# Mutating a Minibinder Against a Flavobacteriales Four-Helix Bundle

The binder covers a long, mostly helical face of its target, a four-helix bundle protein from Flavobacteriales. Phenylalanines mark one end of this face and a loop tyrosine the other, with aliphatic and polar side chains between them. Every complex described here is a computer model, and every binding outcome is a prediction drawn from such models.

Target sequence: MSSQIRRSSSSIPTNIAEGSGRNSDKEFNQFLNIALGSACETEYQLILSKDLGYISLDNFNELDKQINHIKSKIYNLKRALSDTL

Starting design, a minibinder of 92 residues: EKEEEEEDEKEKIRKKLKKMLAILRFKLKVIKWLKIGFERYFGEFGEEDEETEEIKEGFEEIIEAIKKFLKKFIEMLEEALEEEEEEEEEDE

The two are predicted to dock like this:
Amino acid sequence: MSSQIRRSSSSIPTNIAEGSGRNSDKEFNQFLNIALGSACETEYQLILSKDLGYISLDNFNELDKQINHIKSKIYNLKRALSDTL
Amino acid sequence: EKEEEEEDEKEKIRKKLKKMLAILRFKLKVIKWLKIGFERYFGEFGEEDEETEEIKEGFEEIIEAIKKFLKKFIEMLEEALEEEEEEEEEDE
């Protein structure tokens, strides 16, 4: 990690220059997409666990509120990121 | 017989529950790796503008929220699995 500061931009990222102004935005969006995918897949498991009777309806309602709030935060952050495009 | 059919049903429930736990534990690992990758890419040298710093803080909040959610969900399923195993021992 310490060598990353001393890496000149000419060593590897030369071919990335065509997207250089938006590299951090693309990487942020990639991280957000992974987080969103994880949230959506987990919500599917939550619904399935309720339908199969693994958790109570009360527990499902609590967790469903939490996961929907998480999804909203992800969408809001993605929207803020894409506003400049 | 009804007892054999009920036992097969409980076995299917335990298998599905263990499978779901494995999926969720893997997702928890993914989220932990996502945080490490994020820190490595944007690191302690987040010298970008103020907008970039706000986005980084928002992402970190999301990651922590997902981690807390997954841990709670896993705990509930682990308790459900443990209750199934206790019932099986009592029936013996």

The binder lays two helices along this surface. Each candidate adds mutations to the running best, initially the starting design, and is compared with it. Residues belong to the binder unless marked as the target's.

## 1. I13V, I23T, F38Y and F59Y

Predicted affinity falls, and the starting design is kept. On helix 1, V13 gains a backbone hydrogen bond to target Y54, but the smaller T23 only grazes target Q45, and Y38 loses target F31. On helix 2, Y59 still meets target F31 and L32. Adding hydroxyls near these nonpolar residues may be costly, since a buried polar group needs a partner to replace water.

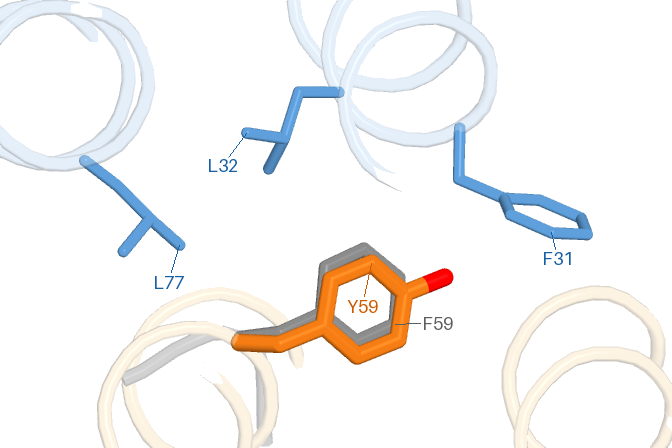
F59Y beside target F31, L32 and L77, with the old side chain gray, the new one orange and target residues blue. The close-ups each come from a single predicted structure, whose polar contacts are dashed; some don't hold up in repeat predictions, and the text doesn't count them.

## 2. R40M and K72N

Predicted affinity is about the same, so neither mutation is kept. Position 40 has no steady target contact with either side chain. On helix 2, the short, neutral N72 gives up the salt bridge to target E62 and only brushes target L63 and Q66, suggesting that this ion pair contributes little.

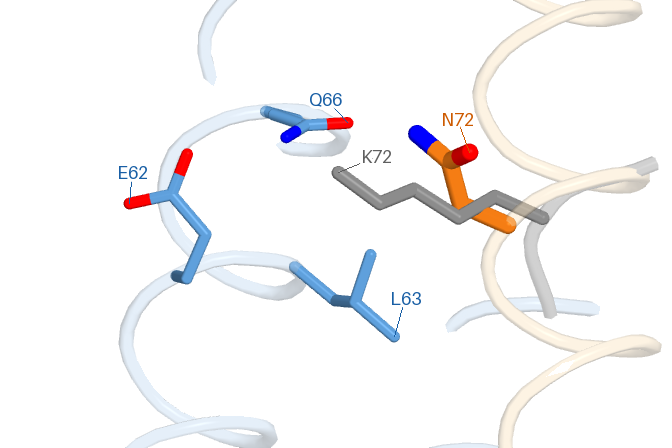
K72N with target E62, L63 and Q66.

## 3. K27P and L34M

This candidate is expected to be a weaker binder and is discarded. P27 touches target S38 but forfeits the salt bridge to target E41. Proline also lacks the backbone NH that a helix needs, so it may distort helix 1. Farther along, M34 holds target F31 and A35 but loses target I34.

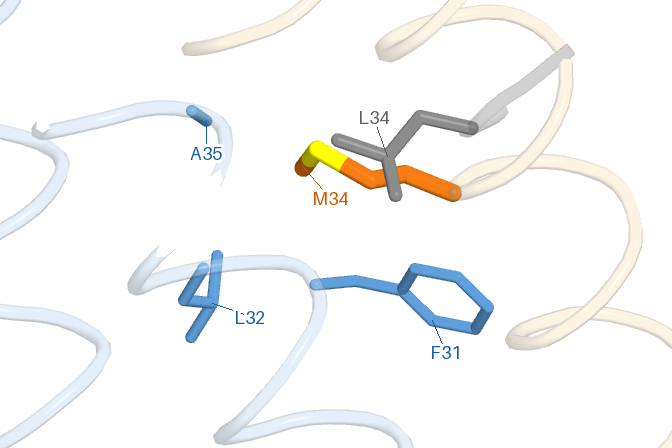
L34M near target F31, L32 and A35, with the old binder superimposed on the new pose.

## 4. M20W, F38M, F45Y and E51H

Predicted affinity drops, leaving the starting design in place. W20 trades target Y54 for target Q45, while nearby I23 and L24 lose their hold on that glutamine, perhaps displaced by the bulky indole. M38 retains target F28 and F31, and Y45, in the loop, makes no steady contact. A new hydrogen bond from H51 to target D25 evidently does not compensate.

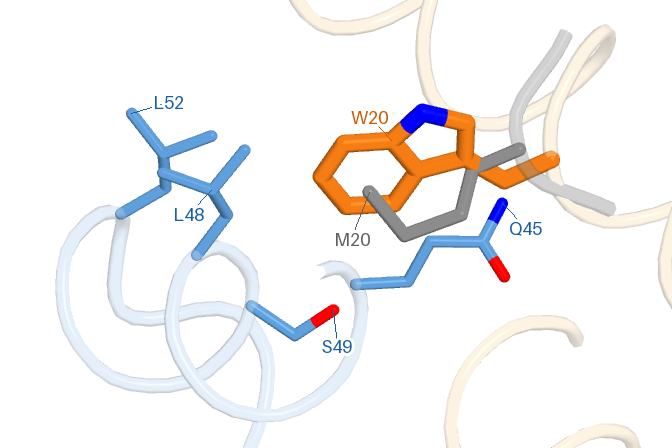
M20W among target Q45, L48, S49 and L52, with the old binder overlaid on the new pose.

## 5. K16N and F69T

Predicted affinity rises, and this candidate becomes the running best. K16 on helix 1 scarcely reached the target, whereas N16 rests against target Y54 and hydrogen-bonds to it. On helix 2, T69 loses target T42 but keeps target L63 and I67 and adds a hydrogen bond to target Q66. Threonine, with a methyl and a hydroxyl, plausibly suits this mixed patch, although either mutation could account for the gain.

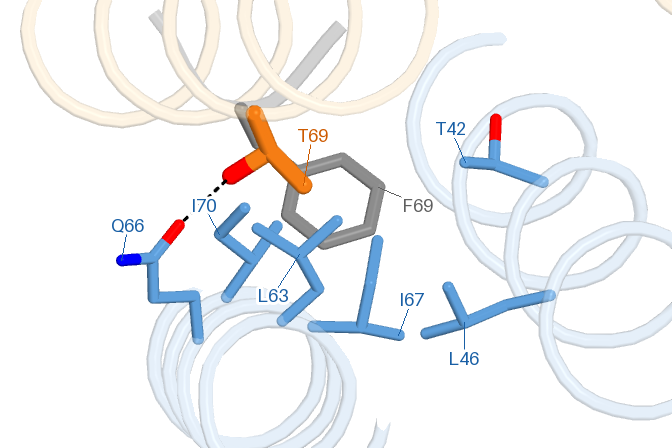
F69T with target T42, L46, L63, Q66, I67 and I70.

## 6. I13F and I66Y

Predicted affinity holds level, and the pair is not adopted. I66 touched target A35 and I70. Y66 leaves the alanine, spreads to target A39 and I67, and hydrogen-bonds to target S38 and T42. Meanwhile F13 adds a backbone hydrogen bond to target Y54, but N16 loses that tyrosine. Gains and losses may cancel.

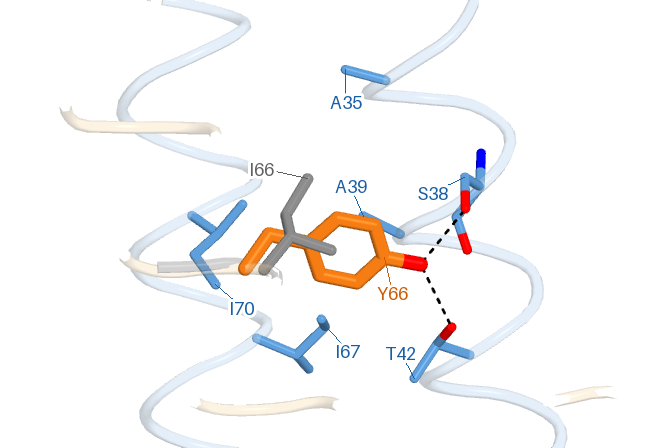
I66Y with target A35, S38, A39, T42, I67 and I70.

## 7. K27R and E51P

The running best stands, as predicted affinity hardly moves. R27 lies against target S38 and E41 but does not reproduce the salt bridge, despite keeping the positive charge. E51 had little contact, while P51 touches target F28. Proline is generally easier to accommodate near the start of a helix, as here, than in its middle.

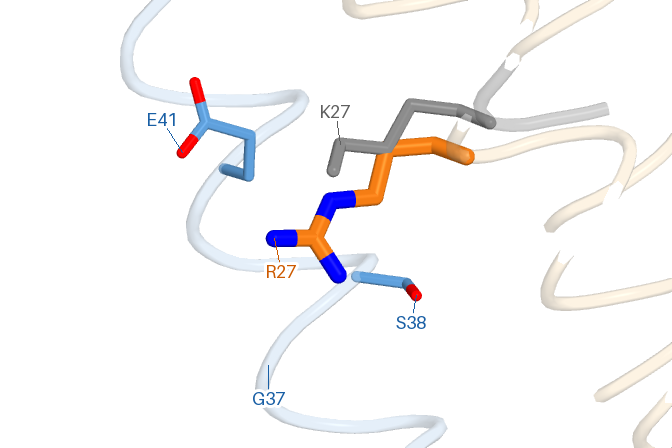
K27R beside target G37, S38 and E41.

## 8. N16L, I62Y, I66M and F73Y

Predicted affinity falls sharply, and all four are dropped. L16 loses the hydrogen bond to target Y54. On helix 2, Y62 shifts from target K73 and L77 toward target A35 and I70, while M66 moves from target A35 to T42 and I67. Y73 hydrogen-bonds to target S49 and the backbone of target Q45 and L46, but loses target I55. Enlarging several interface residues together may crowd the helix.

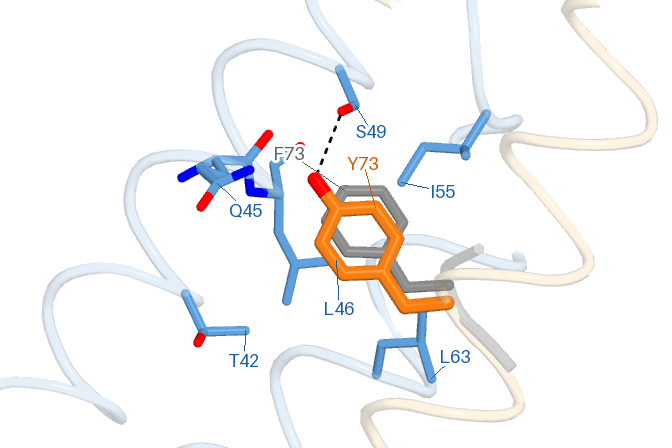
F73Y among target T42, Q45, L46, S49, I55 and L63.

## 9. M20F and K72Y

This candidate is expected to bind about as well as the running best, which is retained. F20 preserves the methionine's contacts with target L48, S49 and Y54 and adds target L52, so a phenyl ring appears to fit this largely nonpolar patch. Y72 stays against target L63 without the salt bridge to target E62, which again seems dispensable.

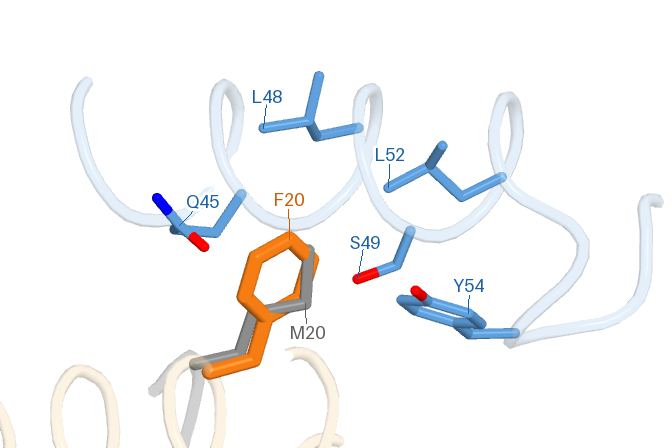
M20F with target Q45, L48, S49, L52 and Y54.

## 10. F38W, I55Y, A65Y and F73Q

A much weaker binder is predicted, and the candidate is rejected. The model finds no reliable placement for it, so the new contacts are unknown. Previously, F38 met target F28 and F31, I55 met target F28, L77 and L81, and A65 met target I70. Enlarging all three could cause clashes, while Q73 brings a polar amide to a site lined by target L46, I55 and L63.

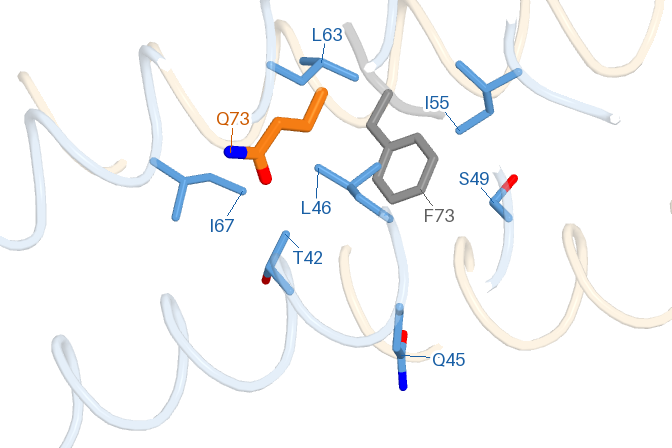
F73Q with target T42, Q45, L46, S49, I55, L63 and I67.

## 11. M20A and F73M

Predicted affinity declines, and neither change is carried forward. A20 is too short to reach target L48, S49 and Y54. M73 keeps target Q45 and L46 but loses target S49, I55 and L63. Both mutations thin the packing at the same end of the interface, a likely reason for the decline.

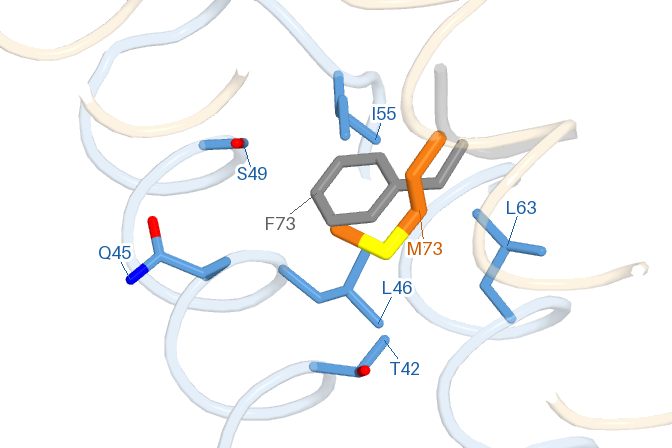
F73M among target T42, Q45, L46, S49, I55 and L63.

## 12. F42V and F73L

Predicted affinity is essentially unchanged, so the running best remains. V42, late in helix 1, keeps target F28 but gives up target S24, E27 and F31. L73 loses target S49 yet, unlike methionine, still reaches target I55 and L63. Position 73 therefore seems to need well-fitting nonpolar bulk, which need not be aromatic.

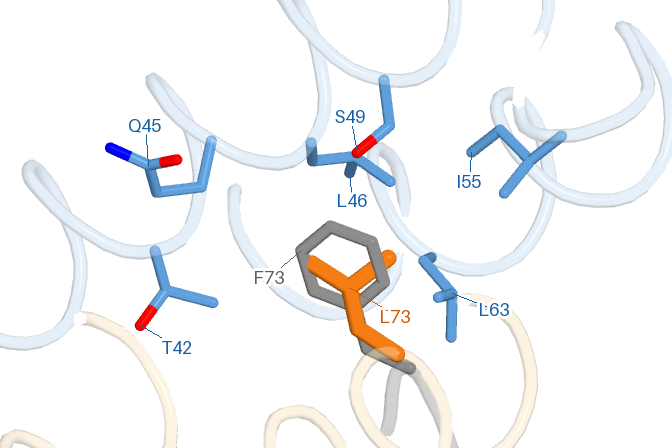
F73L among target T42, Q45, L46, S49, I55 and L63.

## 13. E51R and I62T

No clear change in affinity is predicted, and both are set aside. R51 forms a salt bridge with target D25 and hydrogen-bonds to the backbone of target A80 and L81. The smaller T62 retains target I74 but loses target K73 and L77. The new polar contacts may offset the lost packing, or both may matter little.

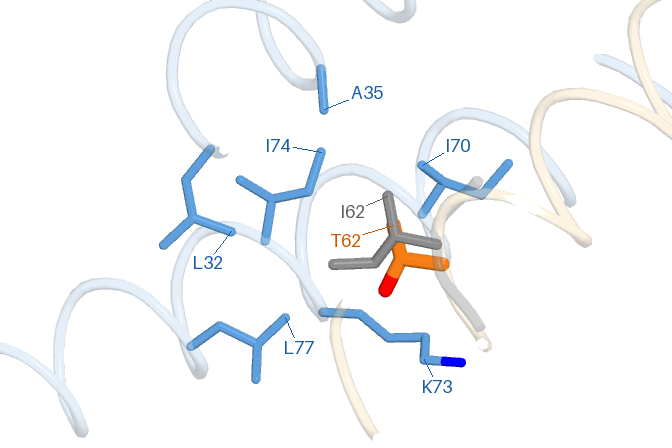
I62T with target L32, A35, I70, K73, I74 and L77.

## 14. I23L and F73E

The candidate is expected to bind more weakly and is not kept. L23 touches target Q45 just as isoleucine did. E73 retains only target L46, hydrogen-bonding to its backbone, and abandons the rest of the phenylalanine's site. A carboxylate is costly to bury among hydrophobic residues, making F73E the likelier cause.

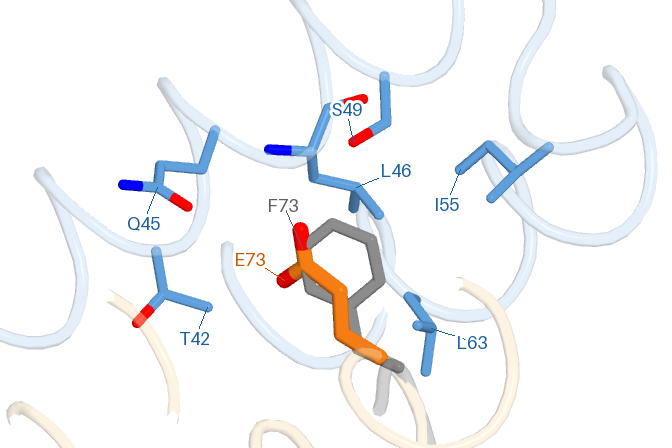
F73E among target T42, Q45, L46, S49, I55 and L63.

## 15. L17D and I23V

Predicted affinity falls, so the running best is unchanged. D17 stays against target Y54 and adds a hydrogen bond, while the shorter V23 nearly loses target Q45. That bond may not repay the removal of nonpolar surface from both positions, and aspartate is also a poorer helix former than leucine.

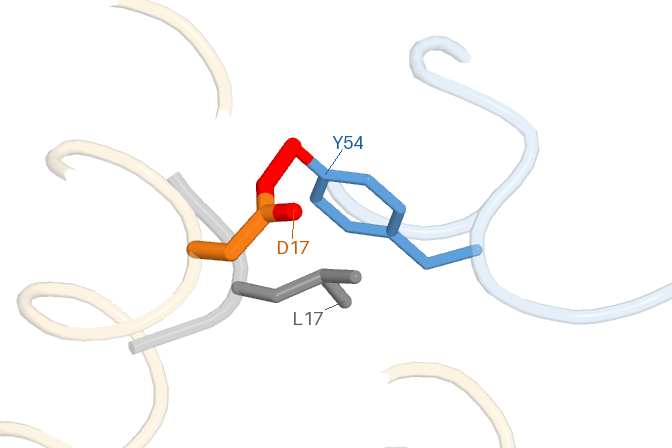
L17D beside target Y54.

## 16. I13D, T52F, I55M and I66L

This candidate is expected to be a stronger binder and becomes the running best. D13 adds a hydrogen bond to target Y54. On helix 2, F52 replaces threonine with an aromatic ring against target F28, and M55 keeps target F28, L77 and L81. L66 trades target A35 for A39 while holding target I70. Better coverage of target F28, which F59 now also touches, may contribute, but no mutation can be credited alone.

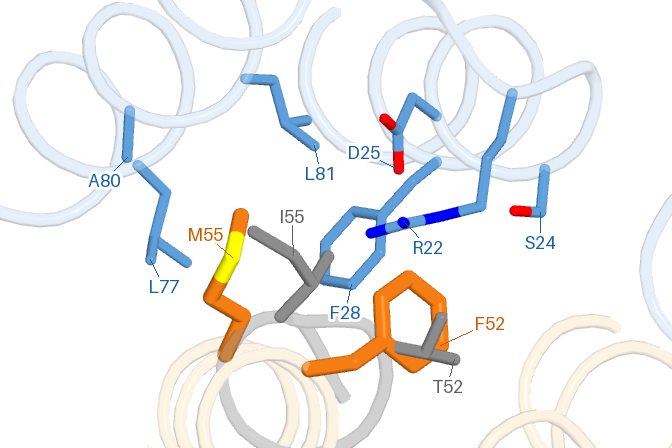
I55M and T52F with target R22, S24, D25, F28, L77, A80 and L81.

## 17. D13E, I23E, F38L and F42Y

Predicted affinity decreases, and the mutations are discarded. E13 keeps only a backbone hydrogen bond to target Y54, and E23 exchanges packing against target Q45 for a hydrogen bond. L38 still meets target F28 and F31, but Y42 merely skims target F28 and loses target S24, E27 and F31. Since V42 shed similar contacts without apparent penalty, the other mutations may share responsibility.

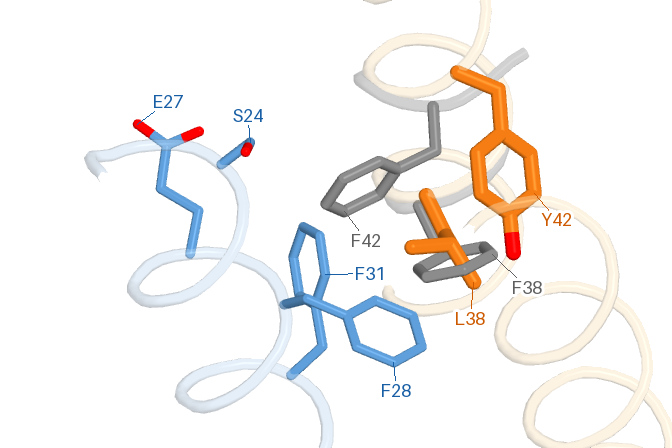
F42Y and F38L with target S24, E27, F28 and F31.

## 18. M20Q, I23A, L34W and I62D

Weaker binding is predicted, and the running best is retained. Q20 swaps packing against target L48 and Y54 for a hydrogen bond to target S49, and A23 hardly reaches target Q45. W34 keeps the leucine's partners, while D62 loses target L77 and sets a charge beside target I74. D13 and N16 also lose their hydrogen bonds to target Y54. Reduced nonpolar contact on both helices is a plausible cause.

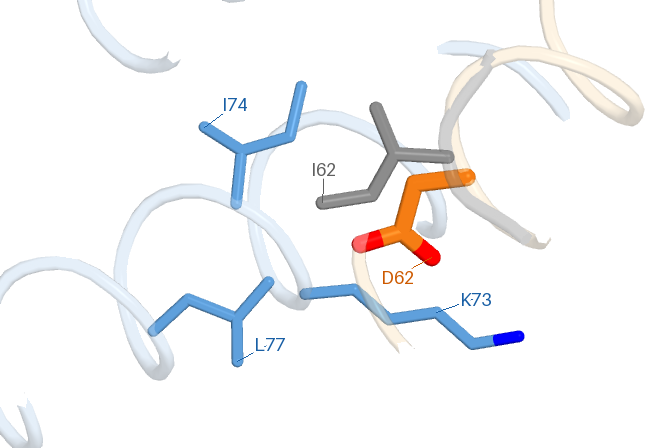
I62D near target K73, I74 and L77, with the old binder superimposed on the new pose.

## What the target wants from a binder

The overall best is candidate 16, which carries I13D, K16N, T52F, I55M, I66L and F69T. Its interface is modelled with confidence, and it is predicted to bind more strongly than the starting design.

Final design: EKEEEEEDEKEKDRKNLKKMLAILRFKLKVIKWLKIGFERYFGEFGEEDEEFEEMKEGFEEIIEALKKTLKKFIEMLEEALEEEEEEEEEDE

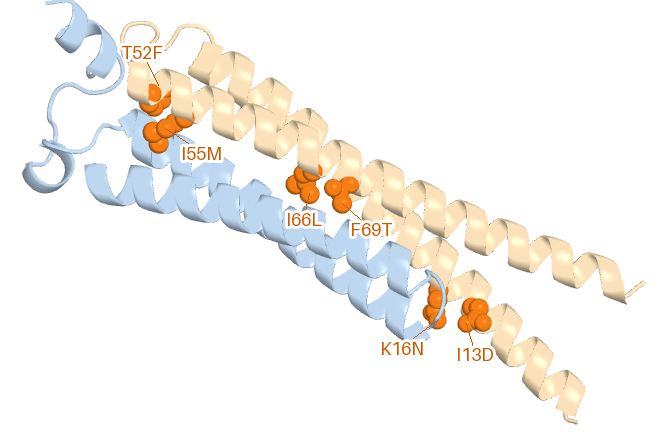
The final complex, with the target pale blue, the binder pale orange and side chains that differ from the start shown as orange spheres.

Because mutations always came in groups, preferences at single positions are inferences. At one end, the predictions favor hydrophobic coverage of target F28 and F31 by L34, F38, F52, M55 and F59. In the middle, they favor aliphatic residues at 62 and 66 against target I70, I74 and L77. At the other end, they favor phenylalanine or leucine at 73 against target L46, I55 and L63, and methionine or phenylalanine at 20 against target L48 and Y54. Every candidate that replaces I23 or F38 is predicted to bind more weakly, so both are best retained.

Short polar side chains appear useful where they find partners while preserving contact, as D13 and N16 do at target Y54 and T69 does at target Q66. The salt bridges from positions 27 and 72 seem optional. The predictions argue against proline in the middle of helix 1, polar or charged residues at 73, enlarging several interface residues at once, and giving up nonpolar packing merely to gain a hydrogen bond.